Researcher: The target is a cadherin domain-containing protein from Olea europaea subsp. europaea.

Target sequence: MGLIHVCLLNGSQVSLVLIDRSCGYLRFVDTVMKEFSFDPAKVAVTMKYVLNSDLPPITIKSDENVLSYMVLKDMSHDPAKYPIRIEVTTADIEKQPIALSIDVQSNEHGFH

Starting minibinder: FNVERALRAIGNIQSPLAEKIEAMDDSTPEKRREKERMKRALGNLHVSLMEAVPEEARRDRERRRRERNQ

Predicted starting complex, target first:
Amino acid sequence: MGLIHVCLLNGSQVSLVLIDRSCGYLRFVDTVMKEFSFDPAKVAVTMKYVLNSDLPPITIKSDENVLSYMVLKDMSHDPAKYPIRIEVTTADIEKQPIALSIDVQSNEHGFH
Amino acid sequence: FNVERALRAIGNIQSPLAEKIEAMDDSTPEKRREKERMKRALGNLHVSLMEAVPEEARRDRERRRRERNQ
């Protein structure tokens, strides 16, 4: 059980947080949401980091991705290395139009 | 985007990390378990990188095609 320093970048905002090295993906996302006061009902986050300038950014989107990131951090011994870029998109769901969102299972006409 | 340079970078990153992990102390069950955890994490990283390179190459090729056809 141990804590890893994670540098989070949200635009020009920089935050250094401590995250348990055994943290799973969903808890990692929740930590990011709370740090920047994001409303998970209104936004979605994408988390990326750059390992090397010749490589595309690596996306953190699973428990396996978090584990790999934490091991990289643990081996680096630098609290600020591999900052995670937070990309925020509006997850605002369109108003619930009944005609377009009628659930197939709840509407016999929707069944083909 | 240069696929050959990317693949070389993956090897240059992975090889030293693999050597460090292989050199880790495994003389107790607890230390052996941590060494295996580190090996799994490195393998997961490798898979992630090997997946990301062709996807980026495809995106880069599509970007270049659109720019030529404007």
């Amino acid at each position: 059980m141990g804590l890893i320093h994670v540098c989070l970048l949200n635009g020009s905002q920089v935050s250094l947080v401590l995250i348990d090295r055994s943290c799973g993906y969903l808890r990692f996302v929740d930590t990011v949401m709370k740090e920047f006061s994001f409303d998970p009902a209104k936004v979605a986050v994408t988390m990326k980091y750059v390992l090397n300038s010749d490589l595309p950014p690596i996306t953190i989107k699973s428990d396996e991705n978090v584990l790999s990131y934490m091991v990289l951090k643990d081996m680096s011994h630098d609290p600020a290395k591999y900052p995670i870029r937070i990309e925020v998109t509006t997850a605002d769901i369109e108003k619930q139009p009944i005609a377009l969102s009628i659930d197939v299972q709840s509407n016999e006409h929707g069944f083909h | 985007f240069n696929v050959e340079r990317a693949l070389r970078a993956i090897g240059n990153i992975q090889s030293p990390l693999a050597e460090k992990i292989e050199a880790m102390d495994d003389s107790t069950p607890e230390k052996r378990r941590e060494k295996e955890r580190m090996k799994r994490a490195l393998g997961n990283l490798h898979v992630s990188l090997m997946e990301a390179v062709p996807e980026e190459a495809r995106r880069d090729r599509e970007r270049r095609r659109r720019e030529r056809n404007q």

Modeller: Every structure and every verdict on binding here comes from computation, not from experimental measurement.

Researcher: The first step is E34D, in the binder's second helix, where Glu34 has no stable contact with the target. What happens?

Modeller: The modelled interface is essentially unchanged. Asp34 makes no lasting contact either, and the starting design remains our reference.

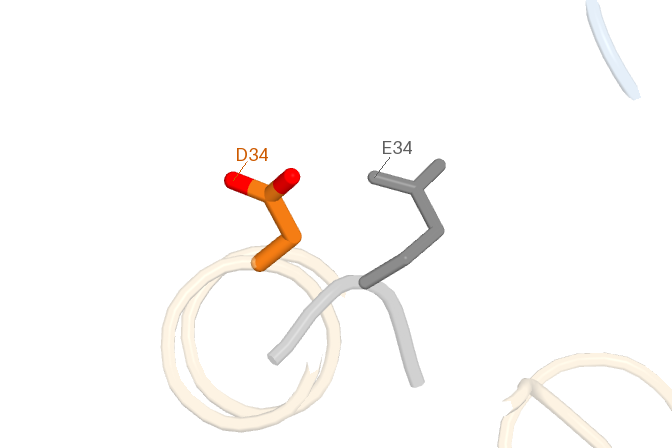
E34D, with no target residue near enough to draw; close-ups show old side chains in gray, new ones in orange and target residues in blue. Here and below, any dashes link polar atoms that lie close in one sampled model; the text follows the consensus of the predictions, so the two can differ.

Researcher: What about L49R? Leu49, on the same helix, rests against the target's Ile58.

Modeller: That is expected to hurt badly, and no reliable binding pose emerges. A charged side chain probably cannot settle into this hydrophobic spot.

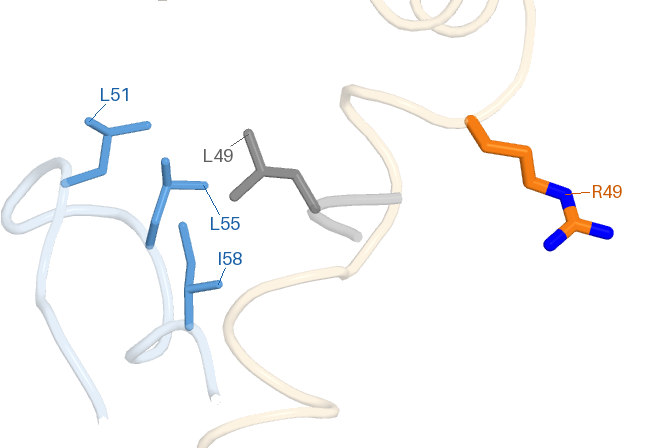
L49R laid onto the earlier design's pose, beside target Leu51, Leu55 and Ile58.

Researcher: Further along, Glu56 lies against the target's Pro56. How does E56Q fare?

Modeller: The modelled interface holds steady, so the reference stays. Gln56 keeps the proline contact, suggesting that it needs no negative charge.

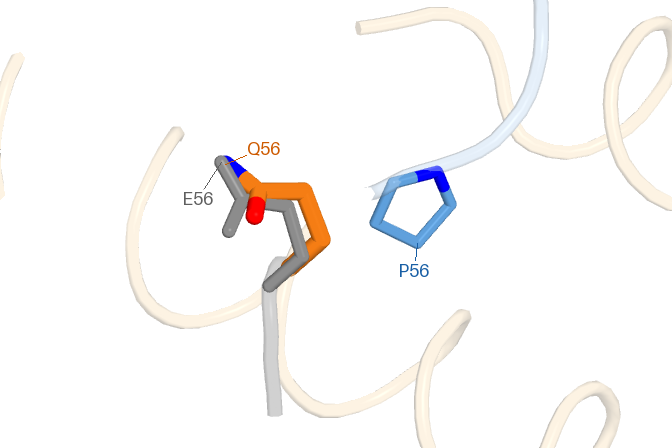
E56Q beside target Pro56.

Researcher: This step combines A9R, M38K and N44A. Ala9, in the first helix, touches target Leu55. In the second, Met38 meets target Val71 and Met75, and Asn44 meets target Glu64.

Modeller: The modelled interface improves greatly, making this the new reference. Arg9 keeps Leu55, reaches target Asn52 and forms a salt bridge with target Asp54. Lys38 keeps Val71 and trades Met75 for a salt bridge with target Asp74, while Ala44 still touches Glu64. The binder's Arg37 also gains a hydrogen bond to the backbone of target Arg21, and its Ala52 meets target Pro56. Charge pairing plausibly drives the gain, though no single swap can take the credit.

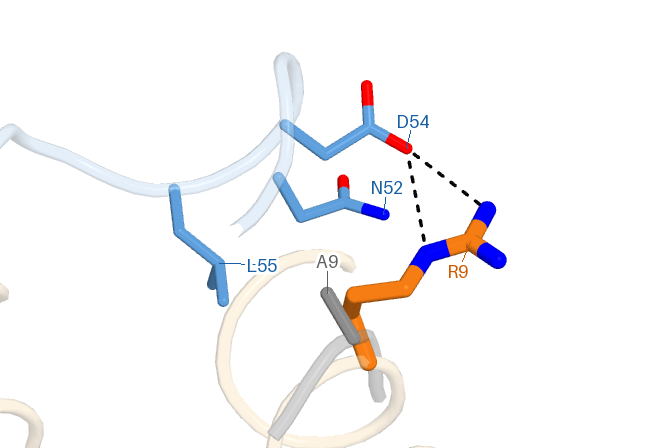
A9R with target Asn52, Asp54 and Leu55.

Researcher: And R37T, L49F and V53F together? Arg37 has that backbone bond and touches target Leu67, though it sits near the like charge of Arg21. Leu49 contacts target Leu51 and Ile58, and Val53 contacts target Pro56.

Modeller: The modelled interface deteriorates sharply, with no dependable pose. The phenylalanines may crowd the surface, or threonine may be too short for the backbone bond, but the effects can't be separated.

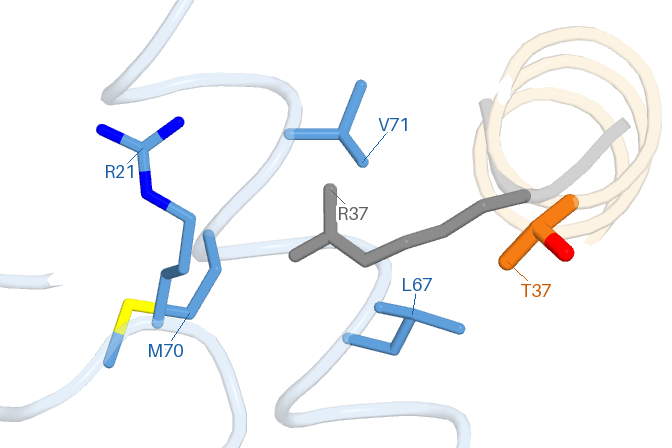
R37T near target Arg21, Leu67, Met70 and Val71.

Researcher: What does R37W do alone, replacing the arginine that touches target Arg21 and Leu67?

Modeller: It is expected to hurt a great deal. Trp37 spreads across target Arg21, Leu67, Met70, Val71 and Asp74, but the backbone bond is gone. Binder Leu45 gains target Ser68 and loses Leu51, binder Ile13 loses target Asn52, and binder Ala41 loses its backbone hydrogen bond to Ser68. The bulky ring seems to gain local contact by unsettling the fit elsewhere.

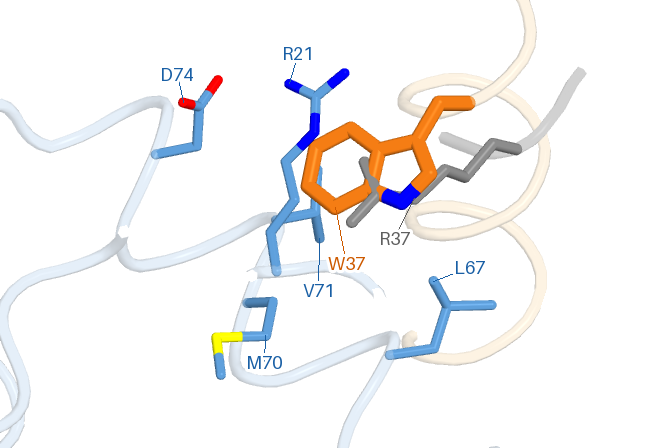
R37W with target Arg21, Leu67, Met70, Val71 and Asp74.

Researcher: Next is P54R. Pro54, in the binder's second helix, has no persistent target contact.

Modeller: This swap is expected to help, and it joins the reference. Arg54 has no persistent contact either, and binder Ala41 and Leu45 lose backbone hydrogen bonds to target Ser68, so contacts don't explain the gain. Proline disrupts helices, and removing it may steady this one.

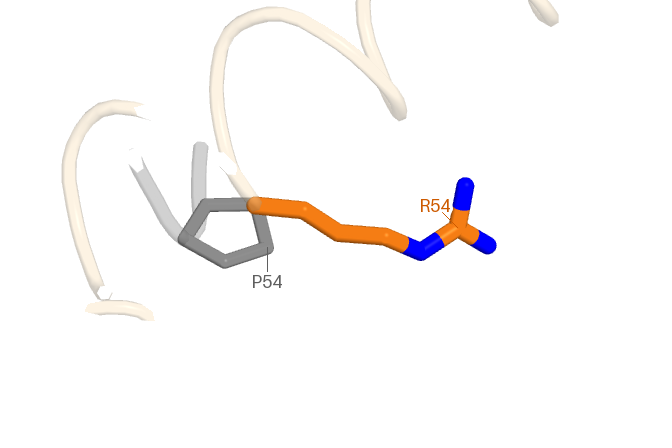
P54R, with no target residue near enough to draw.

Researcher: How about I10V, R37W and S48A? Ile10 rests on target Leu55, Arg37 still meets target Arg21 and Leu67, and Ser48 hydrogen-bonds to target Asn65.

Modeller: The modelled interface deteriorates. Val10 retains Leu55, Trp37 covers the same patch as before, and Ala48 only grazes target Ile58, Asn65 and Ser68. Binder Ala52 and Val53 both leave target Pro56. The lost hydrogen bonds at positions 37 and 48 may contribute.

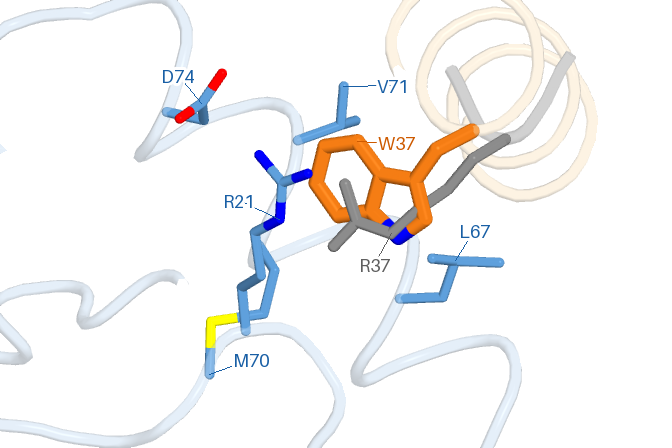
R37W in this combination, with target Arg21, Leu67, Met70, Val71 and Asp74.

Researcher: Take I21Y, A44R and E56V. Ile21, in the binder's first helix, touches target Met75. Ala44 touches target Glu64, and Glu56 touches target Pro56.

Modeller: Together they are expected to hurt severely, and the binder's placement becomes uncertain. Tyrosine or arginine might be too large, or valine might weaken the helix.

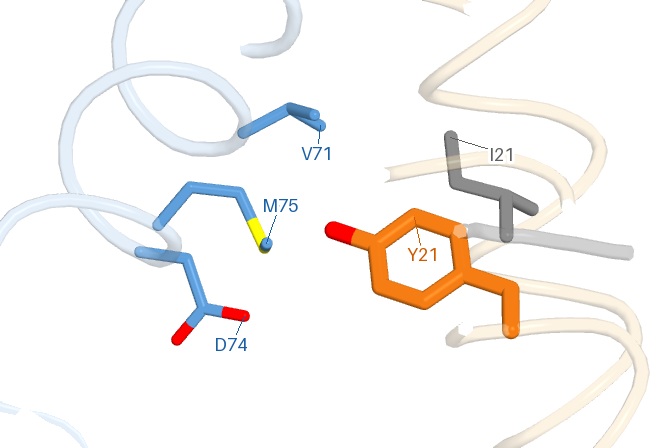
I21Y near target Val71, Asp74 and Met75.

Researcher: And R9P, E34Q and A52P? Arg9 contacts target Asn52 and Leu55 and pairs with Asp54. Glu34 now has a salt bridge to target Arg21, while lying near negative Asp74. Ala52 touches target Pro56.

Modeller: There is a steep deterioration in the modelled interface, and no pose is trustworthy. The swaps remove charge pairing and put a proline in each helix, either of which could be responsible.

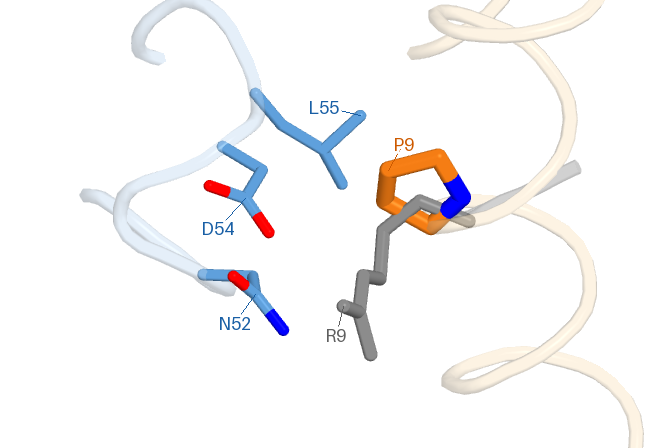
R9P near target Asn52, Asp54 and Leu55.

Researcher: What of R37F, L45F and E51M? Arg37 bonds to the backbone of target Arg21, Leu45 sits against target Leu51 and Leu72, and Glu51 just brushes target Lys61.

Modeller: Expect these to hurt heavily. No convincing pose is found. Phe37 cannot make the arginine's hydrogen bond and Phe45 may overfill its site, though neither is tested alone.

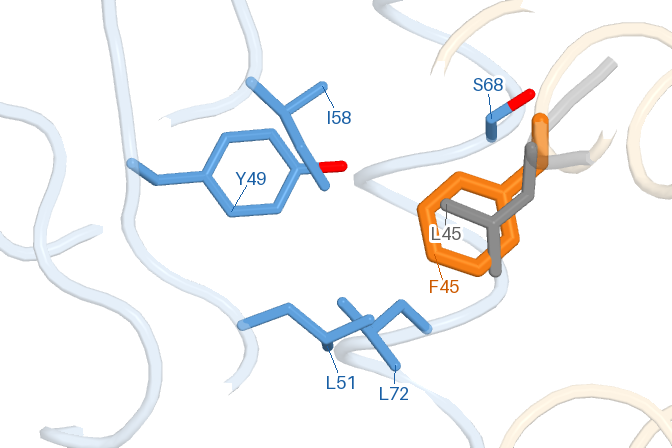
L45F among target Tyr49, Leu51, Ile58, Ser68 and Leu72.

Researcher: Now R9A, K38M and A44G. Arg9 and Lys38 pair with target Asp54 and Asp74, and Ala44 touches target Glu64.

Modeller: The modelled interface deteriorates. Both salt bridges disappear, leaving Ala9 on target Leu55 and Met38 on target Val71 and Met75, while Gly44 merely skims target Ser68. The binder's backbone bonds to Ser68 return without making up the loss. This supports a role for the charges, although glycine could also loosen the helix.

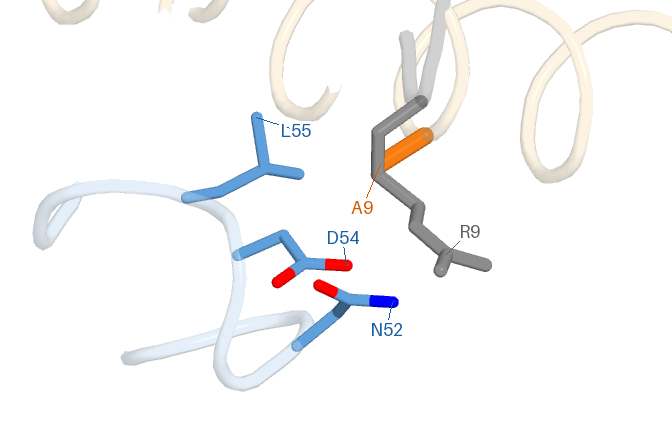
R9A with target Asn52, Asp54 and Leu55.

Researcher: What does E34D do in the current reference, where Glu34 pairs with target Arg21?

Modeller: This time it is expected to hurt. Asp34 holds no stable contact, probably being too short to reach the arginine. The starting design had no such bridge to lose, which would explain why the swap was neutral there.

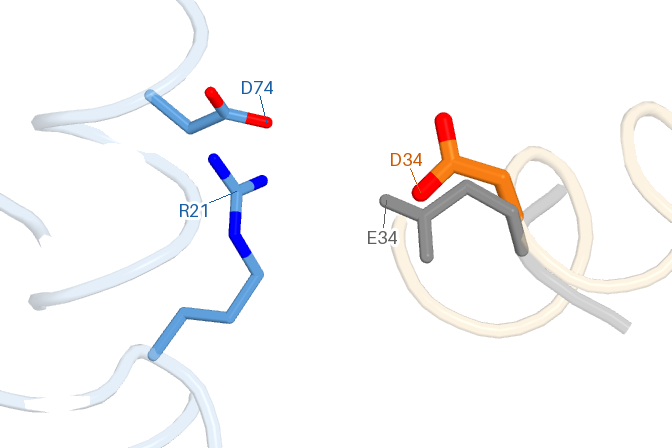
E34D near target Arg21 and Asp74.

Researcher: And I13Y? Ile13, in the first helix, lies against target Leu51 and Asn52.

Modeller: With tyrosine, the modelled interface deteriorates. Tyr13 keeps Leu51 and adds a hydrogen bond to target Tyr82, but loses Asn52. The compact isoleucine likely fits better than the ring.

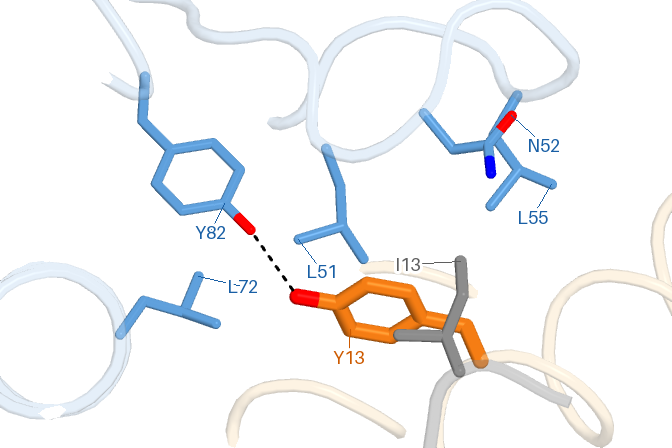
I13Y with target Leu51, Asn52, Leu55, Leu72 and Tyr82.

Researcher: Consider R37Q, L45E and V53L. Arg37 meets target Arg21 and Leu67, Leu45 meets target Leu51 and Leu72, and Val53 meets target Pro56.

Modeller: They are expected to hurt greatly, leaving no credible pose. Placing glutamate against leucines is a likely cause, but the other swaps may share the blame.

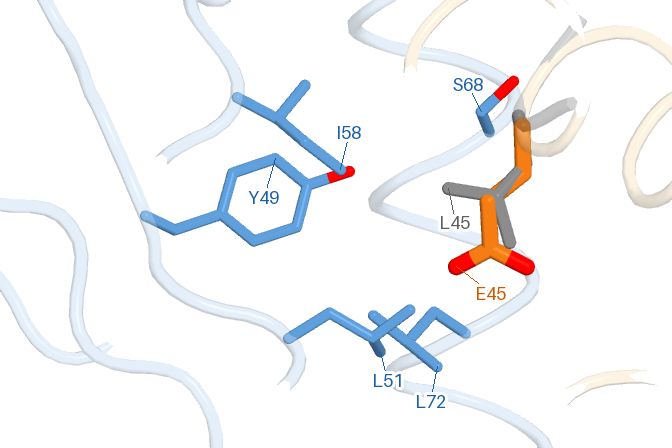
L45E among target Tyr49, Leu51, Ile58, Ser68 and Leu72.

Researcher: How does A52S fare, given that Ala52 rests on target Pro56?

Modeller: The modelled interface is about the same, so the swap isn't kept. Ser52 retains Pro56 and hydrogen-bonds to the backbone of target Pro57, perhaps just offsetting the cost of taking its hydroxyl out of water.

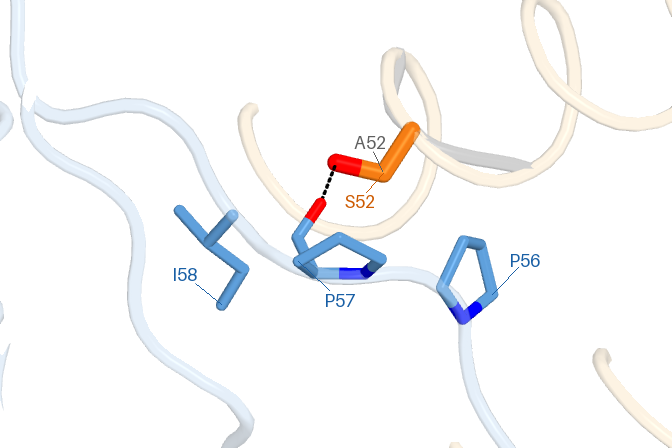
A52S with target Pro56, Pro57 and Ile58.

Researcher: Which design comes out best overall?

Modeller: The one carrying A9R, M38K, N44A and P54R. Its modelled interface is confidently predicted and much improved over the start.

Final sequence: FNVERALRRIGNIQSPLAEKIEAMDDSTPEKRREKERKKRALGALHVSLMEAVREEARRDRERRRRERNQ

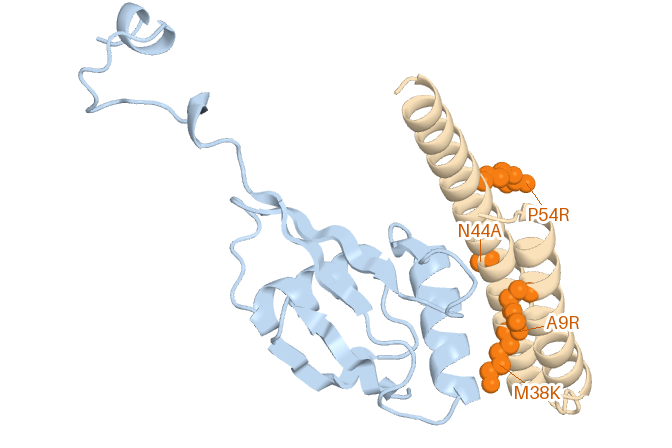
The final complex, with the target in pale blue, the binder in pale orange and side chains changed from the start as orange spheres.

Researcher: So what does this target want from a binder?

Modeller: The predictions favor an aliphatic core: binder Ile10, Ile13, Leu45 and Leu49 against target Leu51, Leu55, Ile58 and Leu72, with binder Leu17 and Ile21 on target Met75. Around it they favor long charged side chains, with binder Arg9, Lys38 and Glu34 reaching target Asp54, Asp74 and Arg21 respectively. They also favor keeping binder Arg37 for the backbone of target Arg21, and binder Ser48 for target Asn65. Small residues appear to suit binder positions 44 and 52, and position 56 accepts glutamate or glutamine.

They argue against charges in the core, prolines within the helices, a shorter acid at position 34, and large rings at positions 13 and 37, even when those rings add contacts.